The target is a helix-turn-helix transcriptional regulator from Pseudomonadota.

Target sequence: MQTTDFLNQLKAAYGLTSDYQLAKKLSITTSAITNYRSGRSFLNDEMALKVADLLEVDPLIVMACVHAERYSRAGSYEVFNFWADVAERAMSANDKMTHNAA

Starting nanobody, numbered sequentially along the chain: QVQLQESGGGSVQAGGSLRLSCVASGSISGIRVMDWYRQAPGKQRELVAGITRAGIANYGDFVKGRFTISRDNAKNTVYLQMDSLKPEDTAVYYCAARLNIFSPSGPNYWGHGTQVTVSS

Predicted complex (target, then binder):
């Protein structure tokens, strides 16, 4: 999962039909959303915590996925694999504790 | 215990596209990552892309946005969409599987490979 996947999950969770509405929900500019969708920027740790709170998911899932995303094209395979493993473990723990299988 | 079957290889002109598929069968419940590797004549095998069960993906630096890895968990299939192909992409492409995401020894299982040839 990447920055844009979490943005789409927020739109679905809150019934938002536009990125303008999403920008308002997150208290950021429409420009910031555009940068996320183009891959020019990623959720920083503060925004990842806010997104996780709004989605009602373990913030480690969001933070680890976005950290892995930062290294996905850099040839930093060890760092990517570290954060991908953290994310997968966090997702597995969440599935066992709570709600719908995914 | 795990069988990996690649398909979709072939010949294409430079600038063209191909889509590789790999189907996993056998004792697949322990597989955490599916990878694509490639090996050109006289070169070492190199990682092209990898994808975790949850869809967390990475790419070799030479890919530069031209290839996309994806998976269909219901079909136990991984795909490699290869666009803007160059003659330098000519290689045998291997599907591979890892039991651990952090695996310094590399993949645990390998497919037989599929030839991709890009002519100028």
């Amino acid at each position: 999962m990447q920055t844009t996947d979490f943005l789409n999950q927020l739109k679905a969770a809150y019934g938002l039909t536009s990125d303008y509405q999403l920008a308002k929900k997150l208290s950021i500019t429409t420009s910031a959303i555009t940068n996320y969708r183009s891959g020019r920027s990623f959720l920083n740790d503060e925004m990842a915590l806010k997104v996780a709170d709004l989605l009602e998911v373990d913030p480690l899932i969001v933070m680890a996925c976005v950290h892995a995303e930062r290294y996905s094209r850099a040839g930093s395979y060890e760092v990517f694999n570290f954060w991908a493993d953290v994310a997968e473990r966090a997702m597995s723990a969440n599935d066992k504790m709570t709600h719908n299988a995914a | 215990q795990v069988q990996l079957q690649e398909s979709g290889g072939g010949s294409v002109q430079a600038g063209g596209s191909l889509r590789l598929s790999c189907v996993a069968s056998g004792s697949i419940s322990g597989i955490r990552v599916m990878d694509w590797y490639r090996q050109a004549p006289g070169k070492q095998r190199e990682l092209v892309a990898g994808i975790t069960r949850a869809g967390i993906a990475n790419y070799g630096d030479f890919v530069k946005g031209r290839f996309t890895i994806s998976r269909d968990n219901a079909k136990n299939t991984v795909y490699l969409q290869m666009d803007s192909l160059k003659p330098e992409d000519t290689a045998v492409y291997y599907c591979a599987a890892r039991l651990n995401i952090f695996s310094p020894s590399g993949p645990n299982y390998w497919g037989h490979g599929t030839q991709v040839t890009v002519s100028s």

All structures and binding effects described here come from computation, and none has been measured.

What does T52L do to the starting nanobody, whose CDR2 threonine hydrogen-bonds to the target's E88 and rests against it? The mutation is predicted to diminish binding, so the starting design remains the current lead. The model cannot place this variant on the target with confidence. Leucine is larger and has no hydroxyl to offer a carboxylate, which may explain the loss.

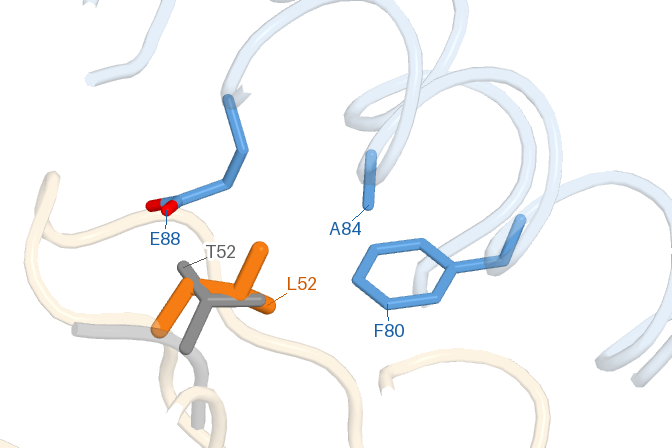
T52L beside target residues F80, A84 and E88, with the old side chain in gray, the new one in orange and the target's residues in blue. Throughout, dashed lines are the polar contacts of just the one model drawn; the description keeps to bonds found in a majority of the models.

In CDR3, F102 lies against the target's E78 and N81. How does F102L fare? It is a predicted gain, and this variant becomes the current lead. Leucine keeps N81 and trades E78 for D85, one helical turn beyond N81. A smaller, nonaromatic side chain may fit this stretch of helix more easily.

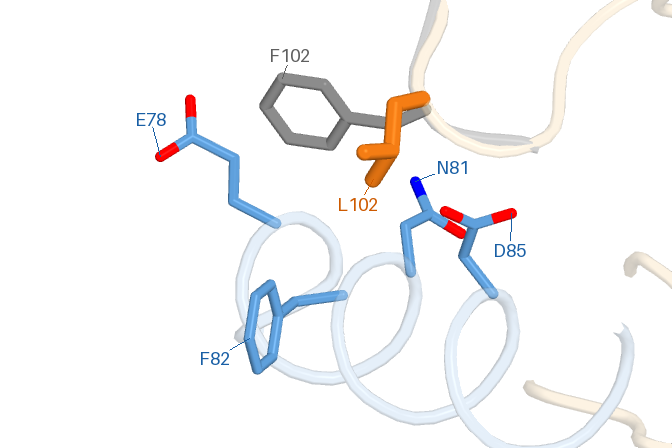
F102L with target residues E78, N81, F82 and D85.

What follows from Y59V+L102K? In CDR2, Y59 makes a backbone-to-backbone hydrogen bond with the target's S72 and contacts R73, while L102 meets N81 and D85. This variant is less likely to bind, by the model, and is dropped. K102 keeps both neighbors and forms a salt bridge with D85, but V59 only grazes S72. The lost backbone bond may outweigh the salt bridge and the new contacts elsewhere in CDR2, though neither mutation is tested alone.

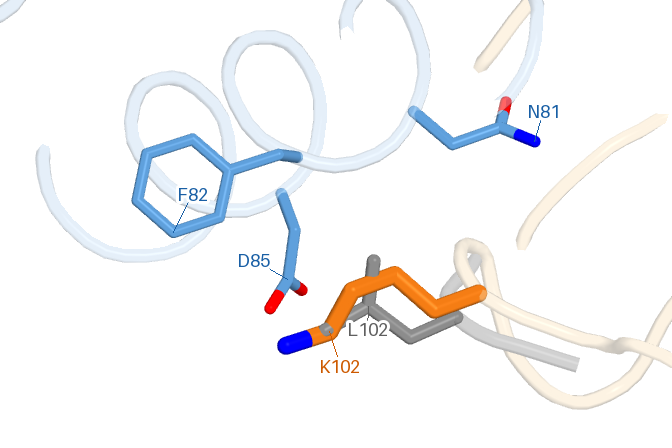
L102K with target residues N81, F82 and D85.

I56 in CDR2 sits against the target's F80 and A84, whereas S105 in CDR3 has no lasting contact. How does I56L+S105N compare with the current lead? The pair is predicted to boost binding and is carried forward. L56 touches M1, C65 and A84, and the binder's A54 gains contact with E88. N105 stays off the target. Leucine branches farther from the backbone than isoleucine and may suit this nonpolar patch better, but the two mutations cannot be credited separately.

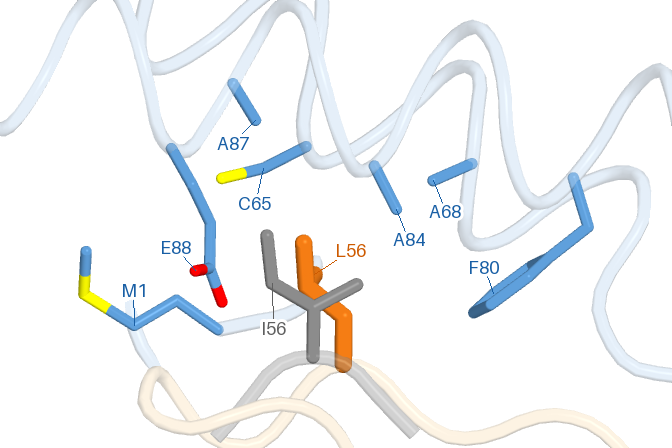
I56L with target residues M1, C65, A68, F80, A84, A87 and E88.

What is the effect of A57L, at a CDR2 alanine whose backbone hydrogen-bonds to the target's S72? It is predicted to be deleterious and is not kept. Leucine merely brushes Q2, S72 and F80. The binder's positions 57 and 59 both lose their bonds to S72, and L56 loses the target's M1. The added bulk probably pushes this segment out of alignment.

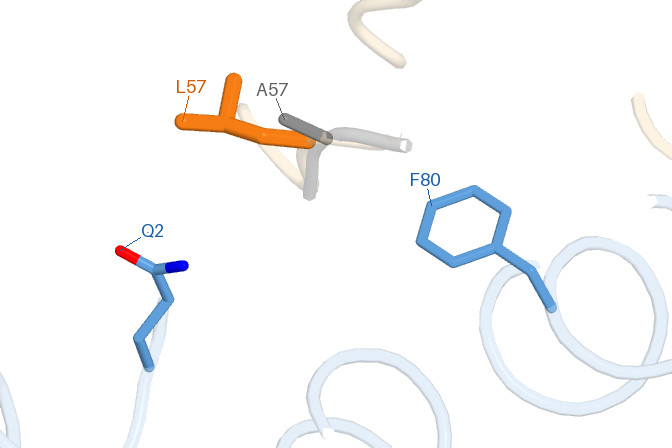
A57L with target residues Q2 and F80.

How does R32Q+I101Q turn out, given that R32 in CDR1 has no stable contact and I101 in CDR3 spans the target's N81, A84, D85 and E88? The result is a predicted loss, leaving the current lead in place. Q32 makes no lasting contact either. Q101 adds a hydrogen bond to N81, but both it and the binder's A54 lose their close fit against E88. Isoleucine's shape may matter more than an extra polar bond, although removing a positive charge near an acidic helix could also contribute.

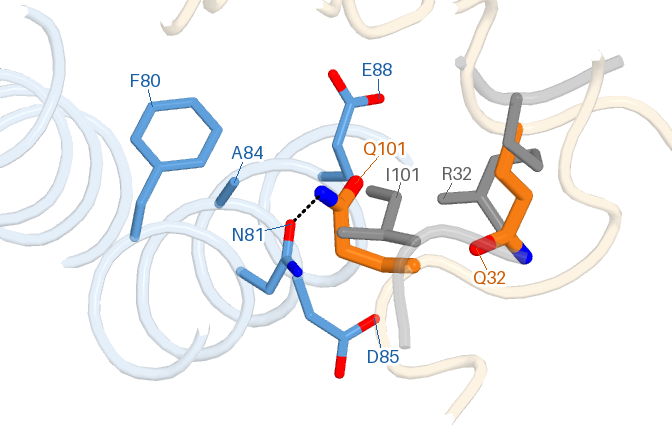
I101Q and R32Q with target residues F80, N81, A84, D85 and E88.

A54 in CDR2 hydrogen-bonds through its backbone to the target's M1 and E88, and lies against E88 and M91. Where does A54S leave the design? It is predicted to be neutral, so alanine stays. Serine keeps the backbone bond to E88 and the M91 contact, and its hydroxyl also bonds to E88, but the bond to M1 disappears. These changes may roughly cancel.

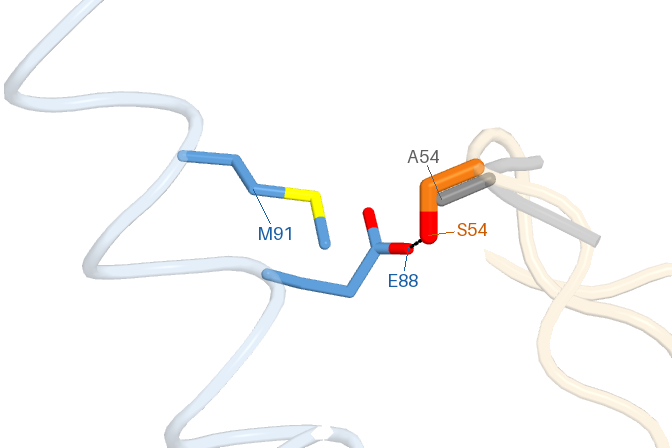
A54S with target residues E88 and M91.

What about T52N, replacing the threonine that hydrogen-bonds to the target's E88? The model makes this variant less likely to bind, and it is set aside. Asparagine bonds to the backbone of A84 instead. The binder's A54 loses its backbone bond to E88 and its M91 contact, and L56 loses M1. Binder D35 gains a bond to Y77, while binder R32 pairs with D85 but also nears the like-charged R89. Together with T52L, this suggests that threonine's short reach and hydroxyl hold CDR2 in position.

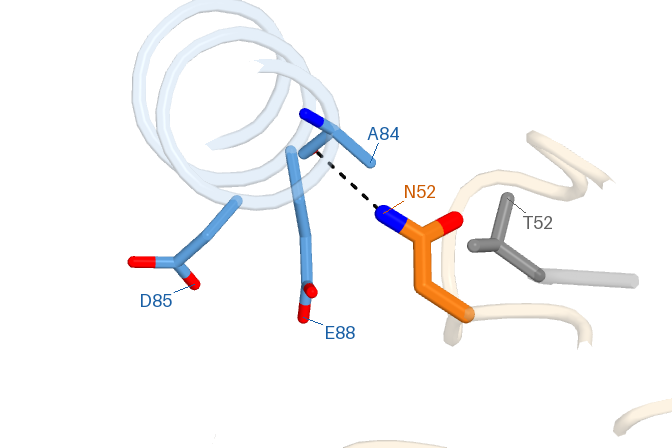
T52N with target residues A84, D85 and E88.

How does L102V affect the binder, whose leucine rests on the target's N81 and D85? Predicted binding is about the same, and leucine is retained. Valine reaches the same residues, so leucine's extra length appears unnecessary.

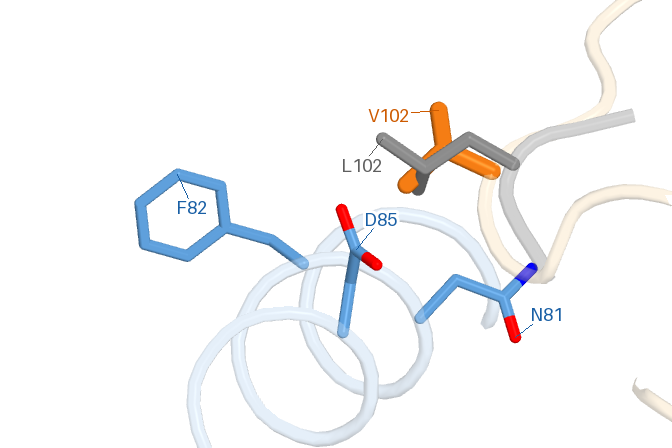
L102V with target residues N81, F82 and D85.

And L102T, which sets a hydroxyl where leucine meets the target's N81 and D85? This mutation is predicted to be neutral, and the current lead stands. Threonine, shaped much like valine, preserves both contacts. With an amide and a carboxylate as neighbors, the position seems to accept some polarity.

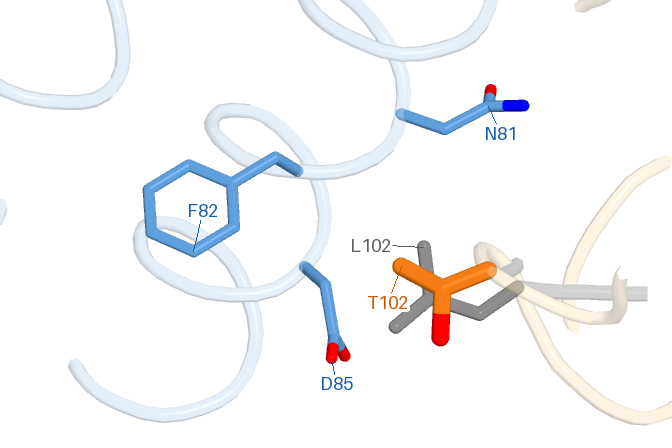
L102T with target residues N81, F82 and D85.

L56 contacts the target's M1, C65 and A84, and L102 contacts N81 and D85. What comes of L56F+L102S? The combination is predicted to diminish binding and is discarded. F56 spreads across C65, A68, F80, A84, A87, E88 and M91, while the binder's A54 loses M91. S102 only skims N81 and F82. Binder R32 gains a salt bridge with D85, and I101 a backbone bond to N81. The ring may crowd CDR2, serine may be too small, or both; a longer list of contacts is no guarantee of a predicted gain.

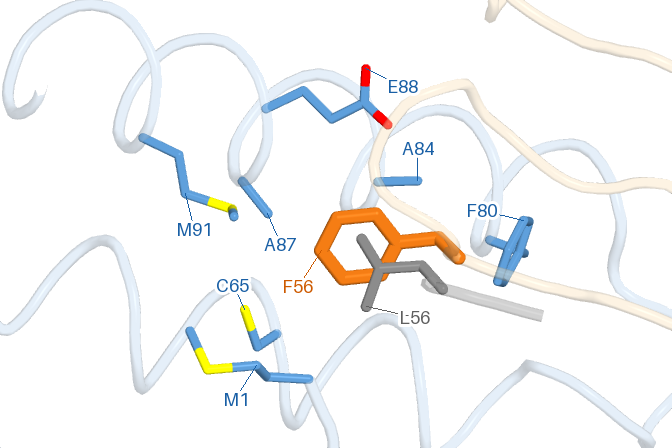
L56F with target residues M1, C65, F80, A84, A87, E88 and M91.

What happens with I101L, which puts an isomer in place of the isoleucine covering the target's N81, A84, D85 and E88? It brings a predicted loss, so isoleucine stays. Leucine keeps A84 and D85 and bonds to N81 through its backbone, and binder R32 pairs with D85, but the snug contacts with N81 and E88 are gone. Since the mutation preserves size and nonpolar character, the branching pattern is the likely cause.

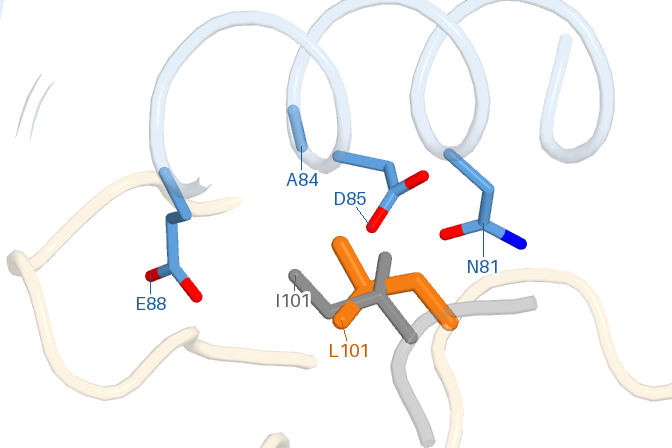
I101L with target residues N81, A84, D85 and E88.

In CDR2, N58 lies against the target's S72 and F80. How does N58A do? The mutation is predicted to be beneficial, and the variant becomes the current lead. Alanine keeps both contacts and adds Y77. Elsewhere on the binder, D35 hydrogen-bonds to Y77, R98 settles against that ring, and D61 bonds to the backbone of the target's G75. Removing a polar amide from beside aromatic rings plausibly lets the surfaces close together.

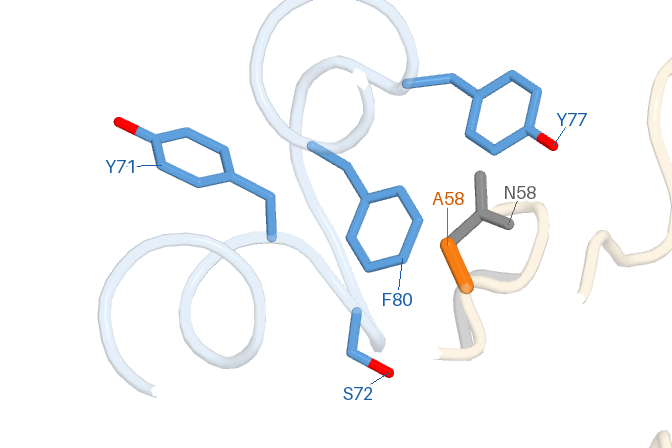
N58A with target residues Y71, S72, Y77 and F80.

What results from Y59F+L102P, when Y59 pairs with the backbone of the target's S72 and touches R73, and L102 meets N81 and D85? The predicted loss is large, and neither mutation is kept. F59 hardly reaches S72, and P102 only grazes E78. Binder R32 pairs with D85 and D35 leans on Y77, but the hydrogen bonds from T52 to E88, A57 to S72 and R98 to Y77 all vanish. Proline may distort CDR3 and shift the whole binder, though the missing tyrosine hydroxyl could share the blame.

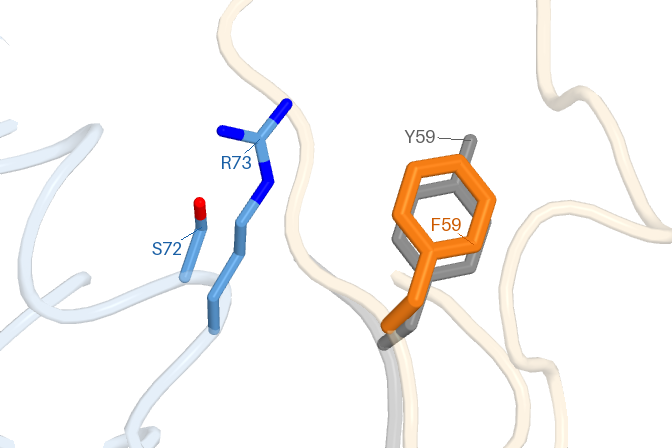
Y59F with target residues S72 and R73.

How does I101Y fare, with a ring replacing the isoleucine that lies along the target's N81, A84, D85 and E88? This variant is far less likely to bind, by the model, and is dropped. No reliable bound structure emerges, so there are no contacts to explain the result. Tyrosine may simply be too large for a site where even leucine falls short.

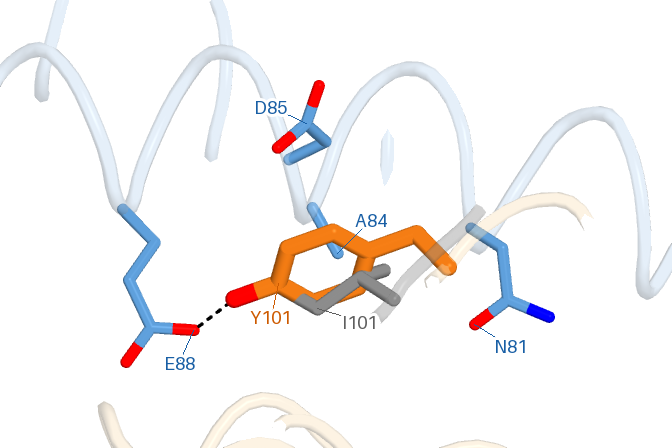
I101Y with target residues N81, A84, D85 and E88.

In CDR2, A54 bonds through its backbone to the target's E88 and touches E88 and M91, while G55 has no persistent contact. What does A54S+G55S do? Predicted binding is essentially unchanged, and the current lead is retained. S54 adds a side-chain bond to E88 but gives up M91, and S55 stays clear of the target. As with A54S alone, the extra bond seems to be offset by a lost contact.

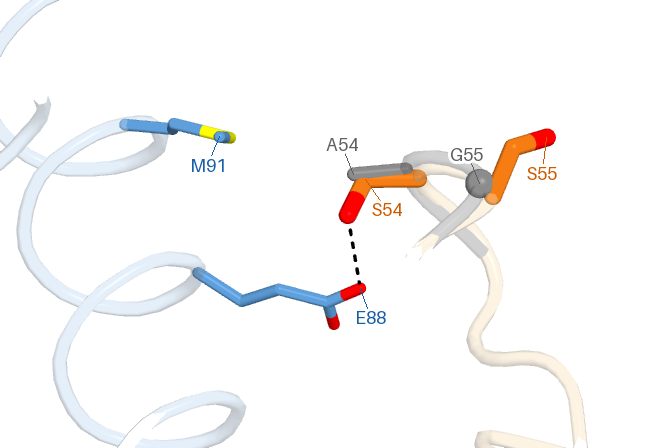
A54S and G55S with target residues E88 and M91.

The best design overall carries I56L+N58A+F102L+S105N. It is far more likely to bind than the starting nanobody, by the model, and its interface is predicted with moderate confidence.

Final sequence: QVQLQESGGGSVQAGGSLRLSCVASGSISGIRVMDWYRQAPGKQRELVAGITRAGLAAYGDFVKGRFTISRDNAKNTVYLQMDSLKPEDTAVYYCAARLNILSPNGPNYWGHGTQVTVSS

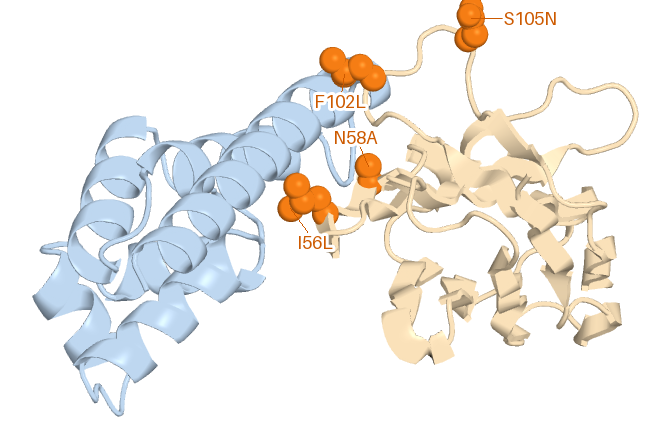
The final complex, with the target in pale blue, the binder in pale orange and the side chains that differ from the start as orange spheres.

The predictions favor a binder that fits closely along the target's helix from Y77 to M91 and hydrogen-bonds to the loop around S72. In CDR2, they favor threonine at 52 and alanine or serine at 54 to engage E88, with leucine at 56 against the nonpolar M1, F80 and A84. Alanines at 57 and 58, with tyrosine retained at 59, accompany the backbone bonds to S72. The binder's D35, L47 and R98 surround the target's Y77, and D61 reaches G75, though none of these binder positions is varied.

In CDR3, the predictions favor isoleucine at 101 and a modest branched side chain at 102, whether leucine, valine or threonine, against the target's N81 and D85. They argue against leucine or asparagine at 52, bulk at 57 and aromatic rings at 101 or 102. Phenylalanine at 56, replacements for Y59, and lysine, serine or proline at 102 are also suspect, but appear only in paired mutations. A new hydrogen bond or salt bridge brings no predicted gain in these variants when it comes at the cost of the existing fit.